Engineer: The target is a DUF1667 domain-containing protein from Atribacterota: MSSVGKNTSTFSEVFCIVCPLGCRIGVEQGSDGLVLRGGCPRGQEYARQEVTSPCRVVTTTIRILGGEIPRLPVRTSAPFPRERIFELMEFLRTFEVTAPVRRGEVLVEDLLGTGIHLVATRTIRRLEKEEEGSAGA

The starting nanobody, numbered sequentially along its chain, is: QVQLQESGGGLVQAGGSLRLSCAASERTFSSLEMGWYRQAPGKEREFVATINKYGRTFYADSVKGRFTISRDNAKNTVYLQMNSLKPEDTAVYYCAAFDYTRRSGKTYWGQGTQVTVSS

Folding the sequences together gives this model.
């Protein structure tokens, strides 16, 4: 990222993360849309998404009640709109589920009206506080 | 099951105002996050505004400063006050309720109300 404000240039640079090479991709506003320079086709598609309407899979944890551990790893089922991630995190801050939960289980369908789901990425079993009731038999 | 009924749509001249209402059939209305979305012909449904159960509001950039979402938990109703309307606000406006109090959260949609802004 090296924007040296010499002129009224509208270009920017994005570093590609698709592969280990980390190619630098130039992005400029042209008359018929964005002009991309450098990198590979996959890297250029990554850069286009980052500067126009970036979406990304959100991964985080939420509270889980009655589980072996108190936090459940979750992810969005598809790239989530970047401009709405703050709203998503506010919702998730107070959202909770009850154990047990299986990896891959859909916890929320059509999350915030986006068509994207909230999915558990780990199985968490129910914590049994007293074993004598179950007798271990 | 949450049932949602929108009202208040209609035809208005540019610069005018409308107030949309959405009545919900849910006793736990106060625990829902409520929202408004809109869909213009040939376009995908787009986010307009939401209000969470604590009253915090979120707006699309295109409507900030012109639209205000509010809720009245005693009446199980969410409102959208639309001021300084523009022709590009023309769309079907949908009320949404996000019921995330259950293990598998669910989104409910109303049938929509038409808003038409003429120049």
């Amino acid at each position: 990222m090296s924007s040296v404000g010499k002129n009224t240039s509208t270009f920017s640079e994005v570093f590609c993360i698709v592969c280990p090479l980390g190619c630098r991709i130039g992005v400029e506003q042209g008359s018929d849309g964005l002009v991309l320079r450098g990198g590979c086709p996959r890297g250029q598609e990554y850069a286009r998404q980052e500067v126009t309407s970036p979406c990304r899979v959100v991964t985080t944890t939420i509270r889980i009640l009655g589980g072996e551990i108190p936090r459940l790893p979750v992810r969005t089922s598809a790239p989530f709109p970047r401009e709405r991630i703050f709203e998503l995190m506010e919702f998730l801050r107070t959202f909770e589920v009850t154990a047990p939960v299986r990896r891959g289980e859909v916890l929320v369908e059509d999350l915030l009206g986006t068509g994207i789901h909230l999915v558990a990425t780990r199985t968490i079993r129910r914590l049994e506080k007293e074993e004598e009731g179950s007798a271990g038999a | 099951q949450v049932q949602l009924q929108e009202s208040g749509g209609g035809l208005v001249q540019a610069g005018g105002s409308l107030r949309l209402s959405c009545a919900a059939s849910e006793r736990t209305f106060s625990s829902l996050e409520m929202g408004w979305y809109r869909q213009a012909p040939g376009k995908e449904r787009e986010f307009v505004a939401t209000i969470n159960k604590y009253g915090r509001t979120f707006y699309a950039d295109s409507v900030k400063g012109r639209f205000t979402i509010s809720r009245d938990n005693a009446k199980n109703t969410v409102y959208l006050q639309m001021n300084s309307l523009k022709p590009e606000d023309t769309a079907v406006y949908y009320c949404a309720a996000f019921d995330y109090t259950r293990r598998s959260g669910k989104t409910y949609w109303g049938q929509g109300t038409q808003v038409t802004v003429s120049s």

Analyst: Every structure and binding effect here is a computational judgment, not a measurement.

Engineer: The first candidate has Thr50Ile, Tyr100Phe and Thr107Ile. The original residues hydrogen-bond to the target's Glu87, Leu112 backbone and Asp110 backbone, respectively. Any binding penalty?

Analyst: Yes, a predicted penalty, with no reliable placement on the target. Each swap removes a hydroxyl, so lost hydrogen bonds are a plausible cause. The start remains the working design.

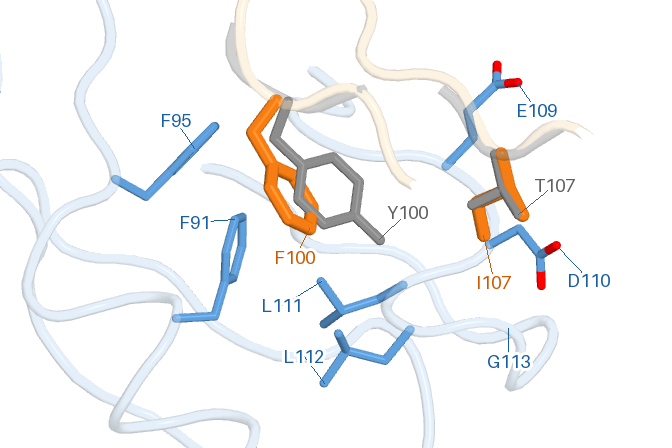
Tyr100Phe and Thr107Ile are overlaid on the earlier pose near target Phe91, Asp110 and Leu112, with old side chains gray, new ones orange and target residues blue. Here and below, any dashes link polar atoms that lie close in one sampled model; the description keeps to bonds found in a majority of the models.

Engineer: In CDR3, Ser104 grazes target Leu107, and Gly105 skims Leu107 through Glu109. Is Ser104Glu with Gly105Asn an upgrade?

Analyst: No, a predicted downgrade, and the docking is uncertain. An added acid near target Glu109 or crowding at binder position 105 could be responsible.

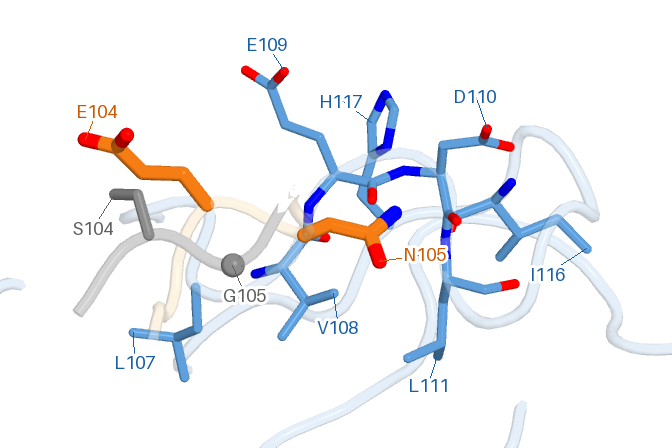
Ser104Glu and Gly105Asn are overlaid on the earlier pose beside target Leu107, Val108 and Glu109.

Engineer: Binder Phe58 rests on target Phe86, Glu87 and Glu90, while binder Arg103 bonds to the target's Pro100 backbone and Glu105. Would binding be better or worse with Phe58Thr, Arg103Lys and Ser104Glu?

Analyst: Worse, the prediction says, with no dependable bound structure. Threonine covers less surface and lysine offers fewer hydrogen bonds, though any of the three swaps could be the cause.

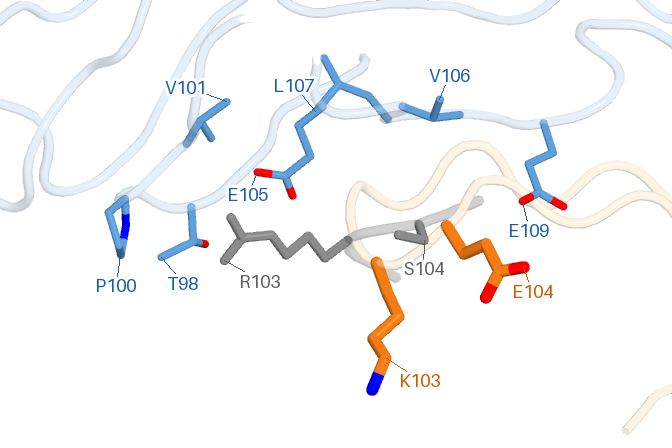
Arg103Lys and Ser104Glu are overlaid on the earlier pose near target Pro100, Glu105 and Leu107.

Engineer: Binder Arg56 forms a salt bridge with target Glu90, and Tyr100 nestles among target Phe91, Phe95, Val108 and Leu112. Do Arg56Gly and Tyr100Val hurt?

Analyst: Yes, they hurt predicted binding. The new contacts are uncertain, but losing a charge pair and a large ring together probably strips away useful interactions.

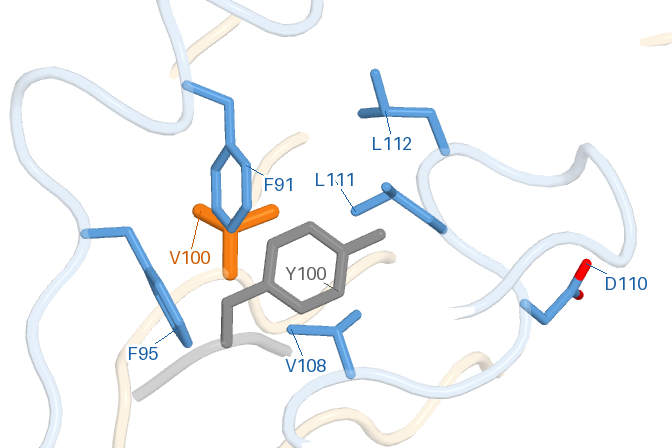
Tyr100Val is overlaid on the earlier pose among target Phe91, Phe95, Val108 and Leu112.

Engineer: In CDR1, Glu33 sits near the target's similarly charged Glu87. In CDR2, Phe58 covers the helix bearing that acid. Any penalty from Glu33Ile with Phe58Trp?

Analyst: None; it's a large predicted bonus, and this becomes the working design. Ile33 meets target Phe91 and Leu112, and Trp58 lies across target Glu87 and Glu90, although binder Thr107 and Trp109 let go of target Asp110. Trading repulsion for hydrophobic contact likely helps, but the two swaps' contributions can't be separated.

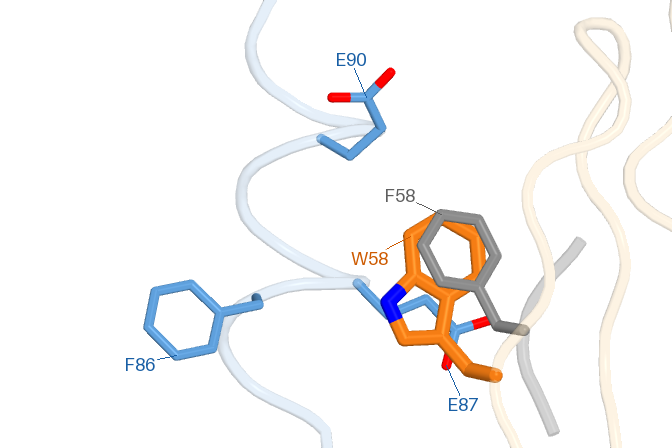
Phe58Trp is shown against target Phe86, Glu87 and Glu90.

Engineer: Tyr54 in CDR2 only brushes target Glu90 and Thr94, as Gly105 does target Leu107. Is Tyr54Asp with Gly105Ala an upgrade?

Analyst: No, a sideways move in predicted binding. Ala105 reaches target Val108, while Asp54 puts a negative charge near target Glu90. The effects may cancel, or both may be small.

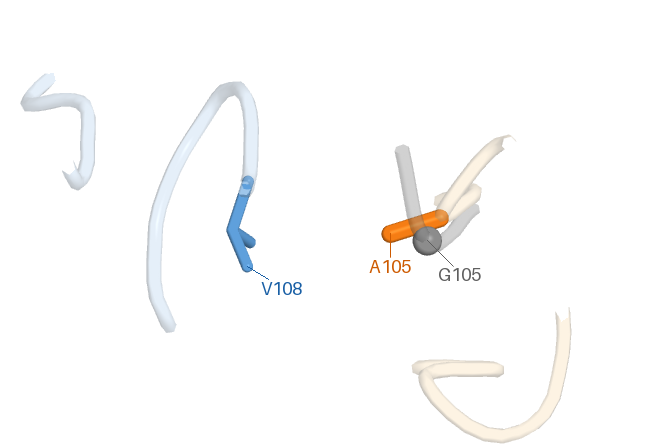
Gly105Ala is shown beside target Val108.

Engineer: Lys53 in CDR2 has no lasting target contact. Would binding be better or worse if Lys53Ser accompanies Gly105Ala instead?

Analyst: Neither, it's expected to be similar, so neither swap is kept. Ser53 also finds no steady partner, and Ala105 again meets target Val108, apparently too small a gain to matter here.

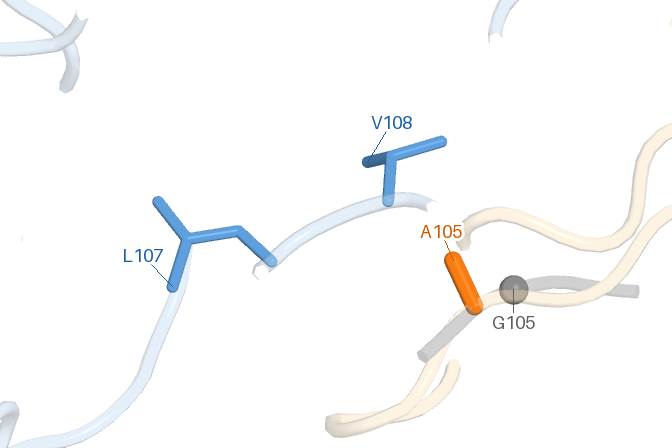
Gly105Ala is shown with target Leu107 and Val108.

Engineer: Phe98 in CDR3 presses against target Leu112 and Gly113. Does Phe98Asn hurt, paired with Gly105Met beside target Leu107?

Analyst: Yes, predicted binding suffers badly. Asn98 only skims the target, Met105 just brushes target Glu109, and binder Trp109 loses target Gly113. Tyr100 gains contact with target Leu112, but a small polar residue at 98 probably suits this hydrophobic patch poorly. Methionine may contribute too.

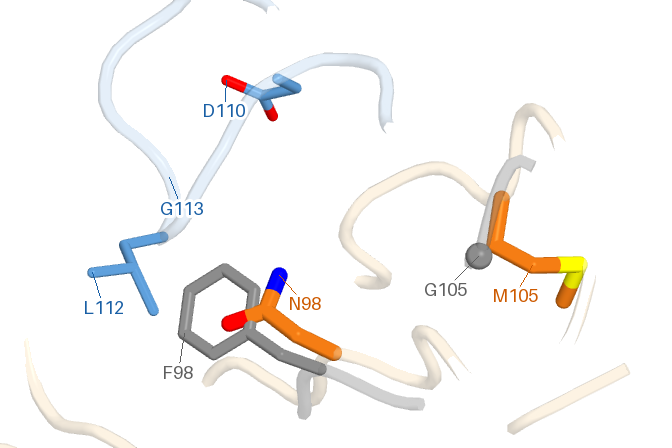
Phe98Asn and Gly105Met are shown with target Asp110, Leu112 and Gly113.

Engineer: Any penalty from changing that same phenylalanine with Phe98Leu, alongside Tyr54Asp and Gly105Ala?

Analyst: None predicted, and no bonus either, so the working design stays. Leu98 holds target Leu112, and Ala105 touches target Val108 and forms a backbone hydrogen bond with Glu109. Binder Thr107 and Trp109 regain target Asp110. Repulsion between Asp54 and target Glu90 may offset these gains.

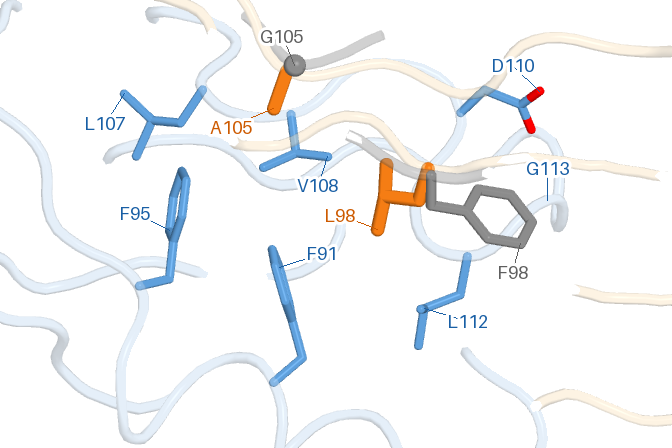
Phe98Leu and Gly105Ala are shown with target Val108, Asp110 and Leu112.

Engineer: Binder Tyr100 now touches target Phe91 and Val108 and bonds to the Asp110 and Leu112 backbones. Binder Arg103 grips target Thr98, Pro100 and Glu105. Are Tyr100Arg and Arg103Asn, plus Tyr54Asp, an upgrade?

Analyst: No, a steep predicted downgrade, without a trustworthy placement. Putting charge into a hydrophobic patch and giving up a salt bridge are both likely costs.

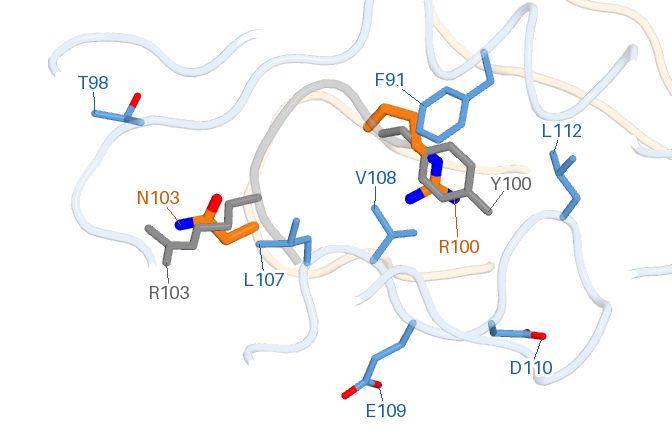
Tyr100Arg and Arg103Asn are overlaid on the earlier pose near target Phe91, Thr98 and Val108.

Engineer: Binder Ile33 and Phe98 share target Leu112, and Arg103 pairs with target Glu105. Better or worse after Ile33Pro, Phe98Asn and Arg103Val?

Analyst: Far worse, by prediction, and the bound arrangement is unclear. Proline may distort CDR1, asparagine offers little hydrophobic surface, and valine can't form a salt bridge.

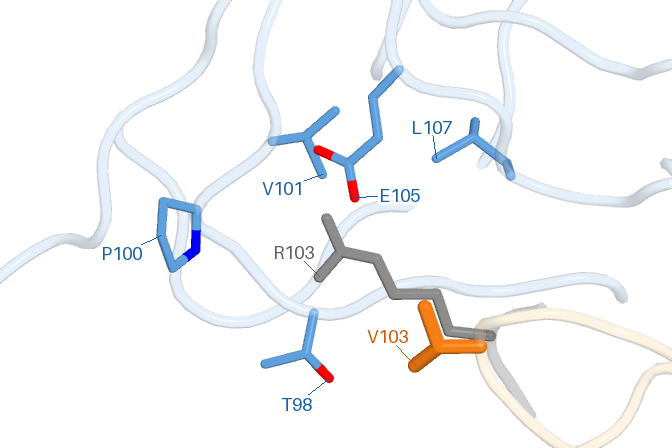
Arg103Val is overlaid on the earlier pose near target Thr98, Pro100 and Glu105.

Engineer: Binder Lys53 is still unengaged, Phe98 lies on target Leu112 and Gly113, and Gly105 grazes target Leu107. Do Lys53Ser, Phe98Leu and Gly105Ala together hurt?

Analyst: No, they help predicted binding, and all three enter the working design. Leu98 contacts target Phe91 and Leu112. Ala105 meets target Phe95 and Val108 and bonds backbone to backbone with Glu109. Ser53 stays free, Tyr54 gains hydrogen bonds to target Glu90 and Arg93, and binder Lys106 reaches target Glu109, while Tyr100 releases target Val108 and Leu112.

Lys53Ser with Gly105Ala was neutral, so Phe98Leu makes the difference in this background, perhaps by letting the binder settle closer. Its earlier neutral showing may reflect the missing Tyr54.

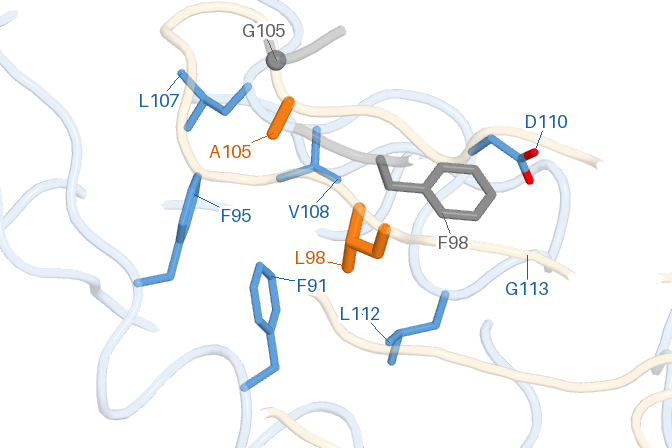
Phe98Leu and Gly105Ala are shown among target Phe91, Phe95, Val108 and Leu112.

Engineer: Trp58 covers target Glu87 and Glu90, Leu98 touches target Phe91 and Leu112, and Thr107 bonds to the target's Glu109 and Asp110 backbones. Any penalty from Trp58Tyr, Leu98Tyr and Thr107Gln?

Analyst: Yes, a heavy predicted penalty, with no convincing docked structure. Tyrosine may be too bulky and polar at 98, and glutamine may disturb the backbone pairing, but no swap is isolated.

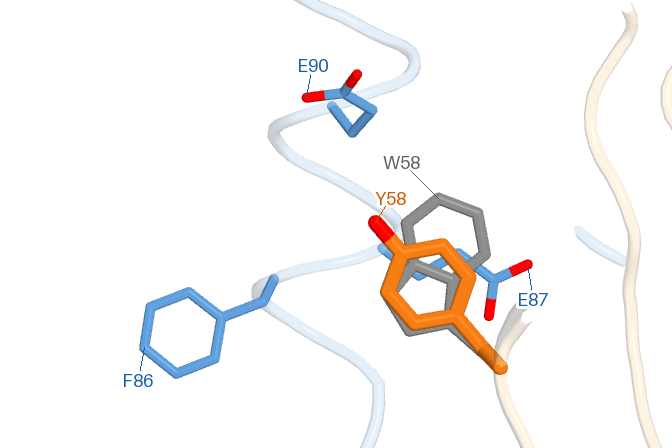
Trp58Tyr is overlaid on the earlier pose against target Phe86, Glu87 and Glu90.

Engineer: Binder Asn52 brushes target Glu90, Arg56 pairs with that acid, and Tyr100 lies against target Phe91 and Phe95. Are Asn52Phe, Arg56Tyr and Tyr100Phe an upgrade?

Analyst: No, a large computed downgrade. Phe52 adds contact with target Glu87, Glu90 and Phe91, and Phe100 keeps both aromatic partners. But Tyr56 touches target Glu90 without a salt bridge, Tyr54 loses target Arg93, and Ile33 loses target Leu112. The extra aromatic surface seemingly can't compensate.

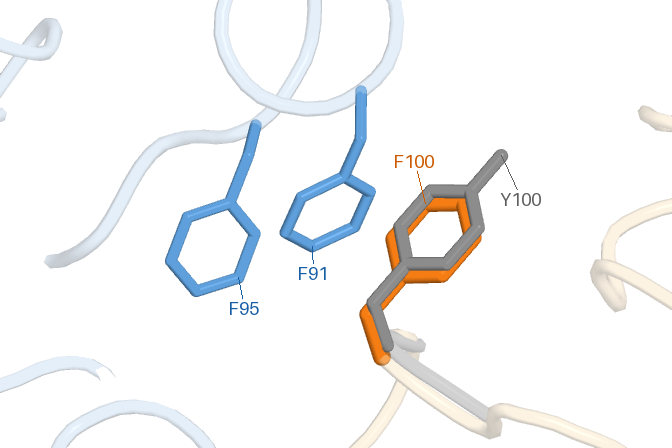
Tyr100Phe is shown beside target Phe91 and Phe95.

Engineer: Binder Ile33 and Leu98 both touch target Phe91 and Leu112, with Trp58 over target Glu87 and Glu90. Do Ile33Phe, Trp58Tyr and Leu98Phe hurt?

Analyst: Yes, modelled binding drops sharply. Phe33 keeps only target Phe91, Phe98 trades it for Gly113, and Tyr58 shifts to target Phe86 and Glu87. Tyr100 regains target Val108 and Leu112, but Tyr54 loses its hydrogen bonds. The added rings may pry the binder off the helix.

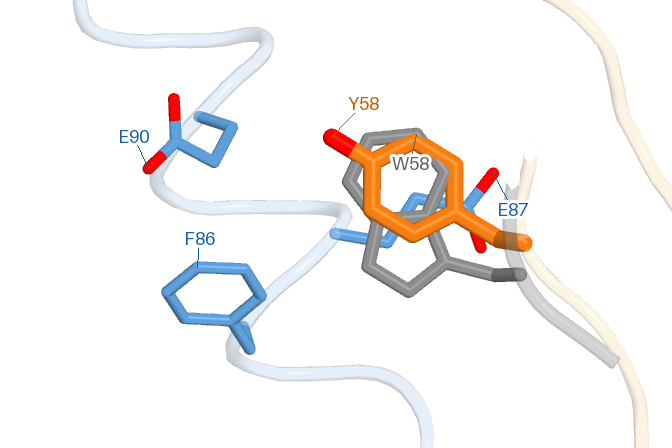
Trp58Tyr is shown with target Phe86, Glu87 and Glu90.

Engineer: Binder Ile33 and Tyr100 share target Phe91 and also touch its Leu112 and Phe95, respectively. Better or worse after Ile33Leu and Tyr100Asp?

Analyst: Much worse in the prediction, with no reliable contacts to inspect. Burying an acid against aromatic rings is the likelier problem, though leucine's different branching could matter.

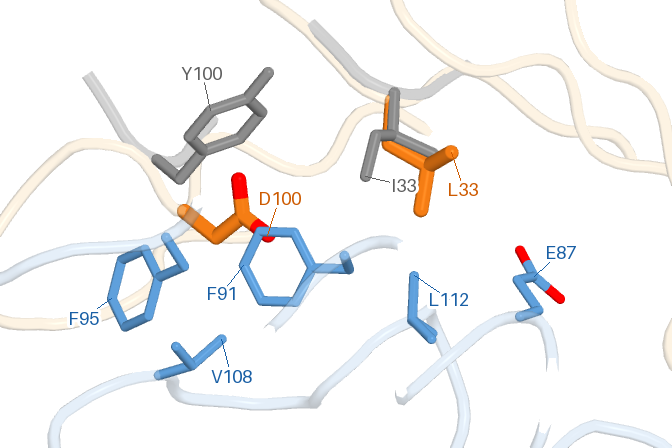
Ile33Leu and Tyr100Asp are overlaid on the earlier pose near target Phe91, Phe95 and Leu112.

Engineer: Which design comes out best overall?

Analyst: The one carrying Glu33Ile, Lys53Ser, Phe58Trp, Phe98Leu and Gly105Ala. Its interface is confidently modelled, and it's predicted to bind far better than the start: QVQLQESGGGLVQAGGSLRLSCAASERTFSSLIMGWYRQAPGKEREFVATINSYGRTWYADSVKGRFTISRDNAKNTVYLQMNSLKPEDTAVYYCAALDYTRRSAKTYWGQGTQVTVSS

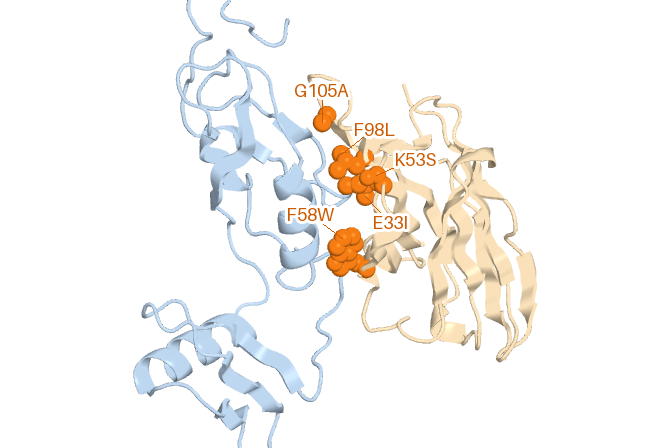
The final complex shows the target in pale blue and the binder in pale orange, with side chains changed from the start as orange spheres.

Engineer: What does this target want from a binder?

Analyst: The predictions favor close-fitting hydrophobic cover for target Phe91, Phe95, Val108 and Leu112: branched Ile33 and Leu98, aromatic Tyr100 and small Ala105. Around target Glu87, Glu90 and Arg93, they favor hydroxyls at binder positions 50 and 54, positive Arg56 and broad Trp58.

Binder Arg103 supplies a charge partner for target Glu105, while Ala105 and Thr107 pair with the target backbone around Glu109. From the framework, Tyr37 and Phe47 hold target Arg84, and Trp109 holds target Asp110.

Since the swaps come in groups, individual preferences are inferences. On that basis, the predictions argue against acids facing the target's acids, charged or small polar residues in its hydrophobic patch, bulky rings at binder positions 33 and 98, and giving up either arginine salt bridge.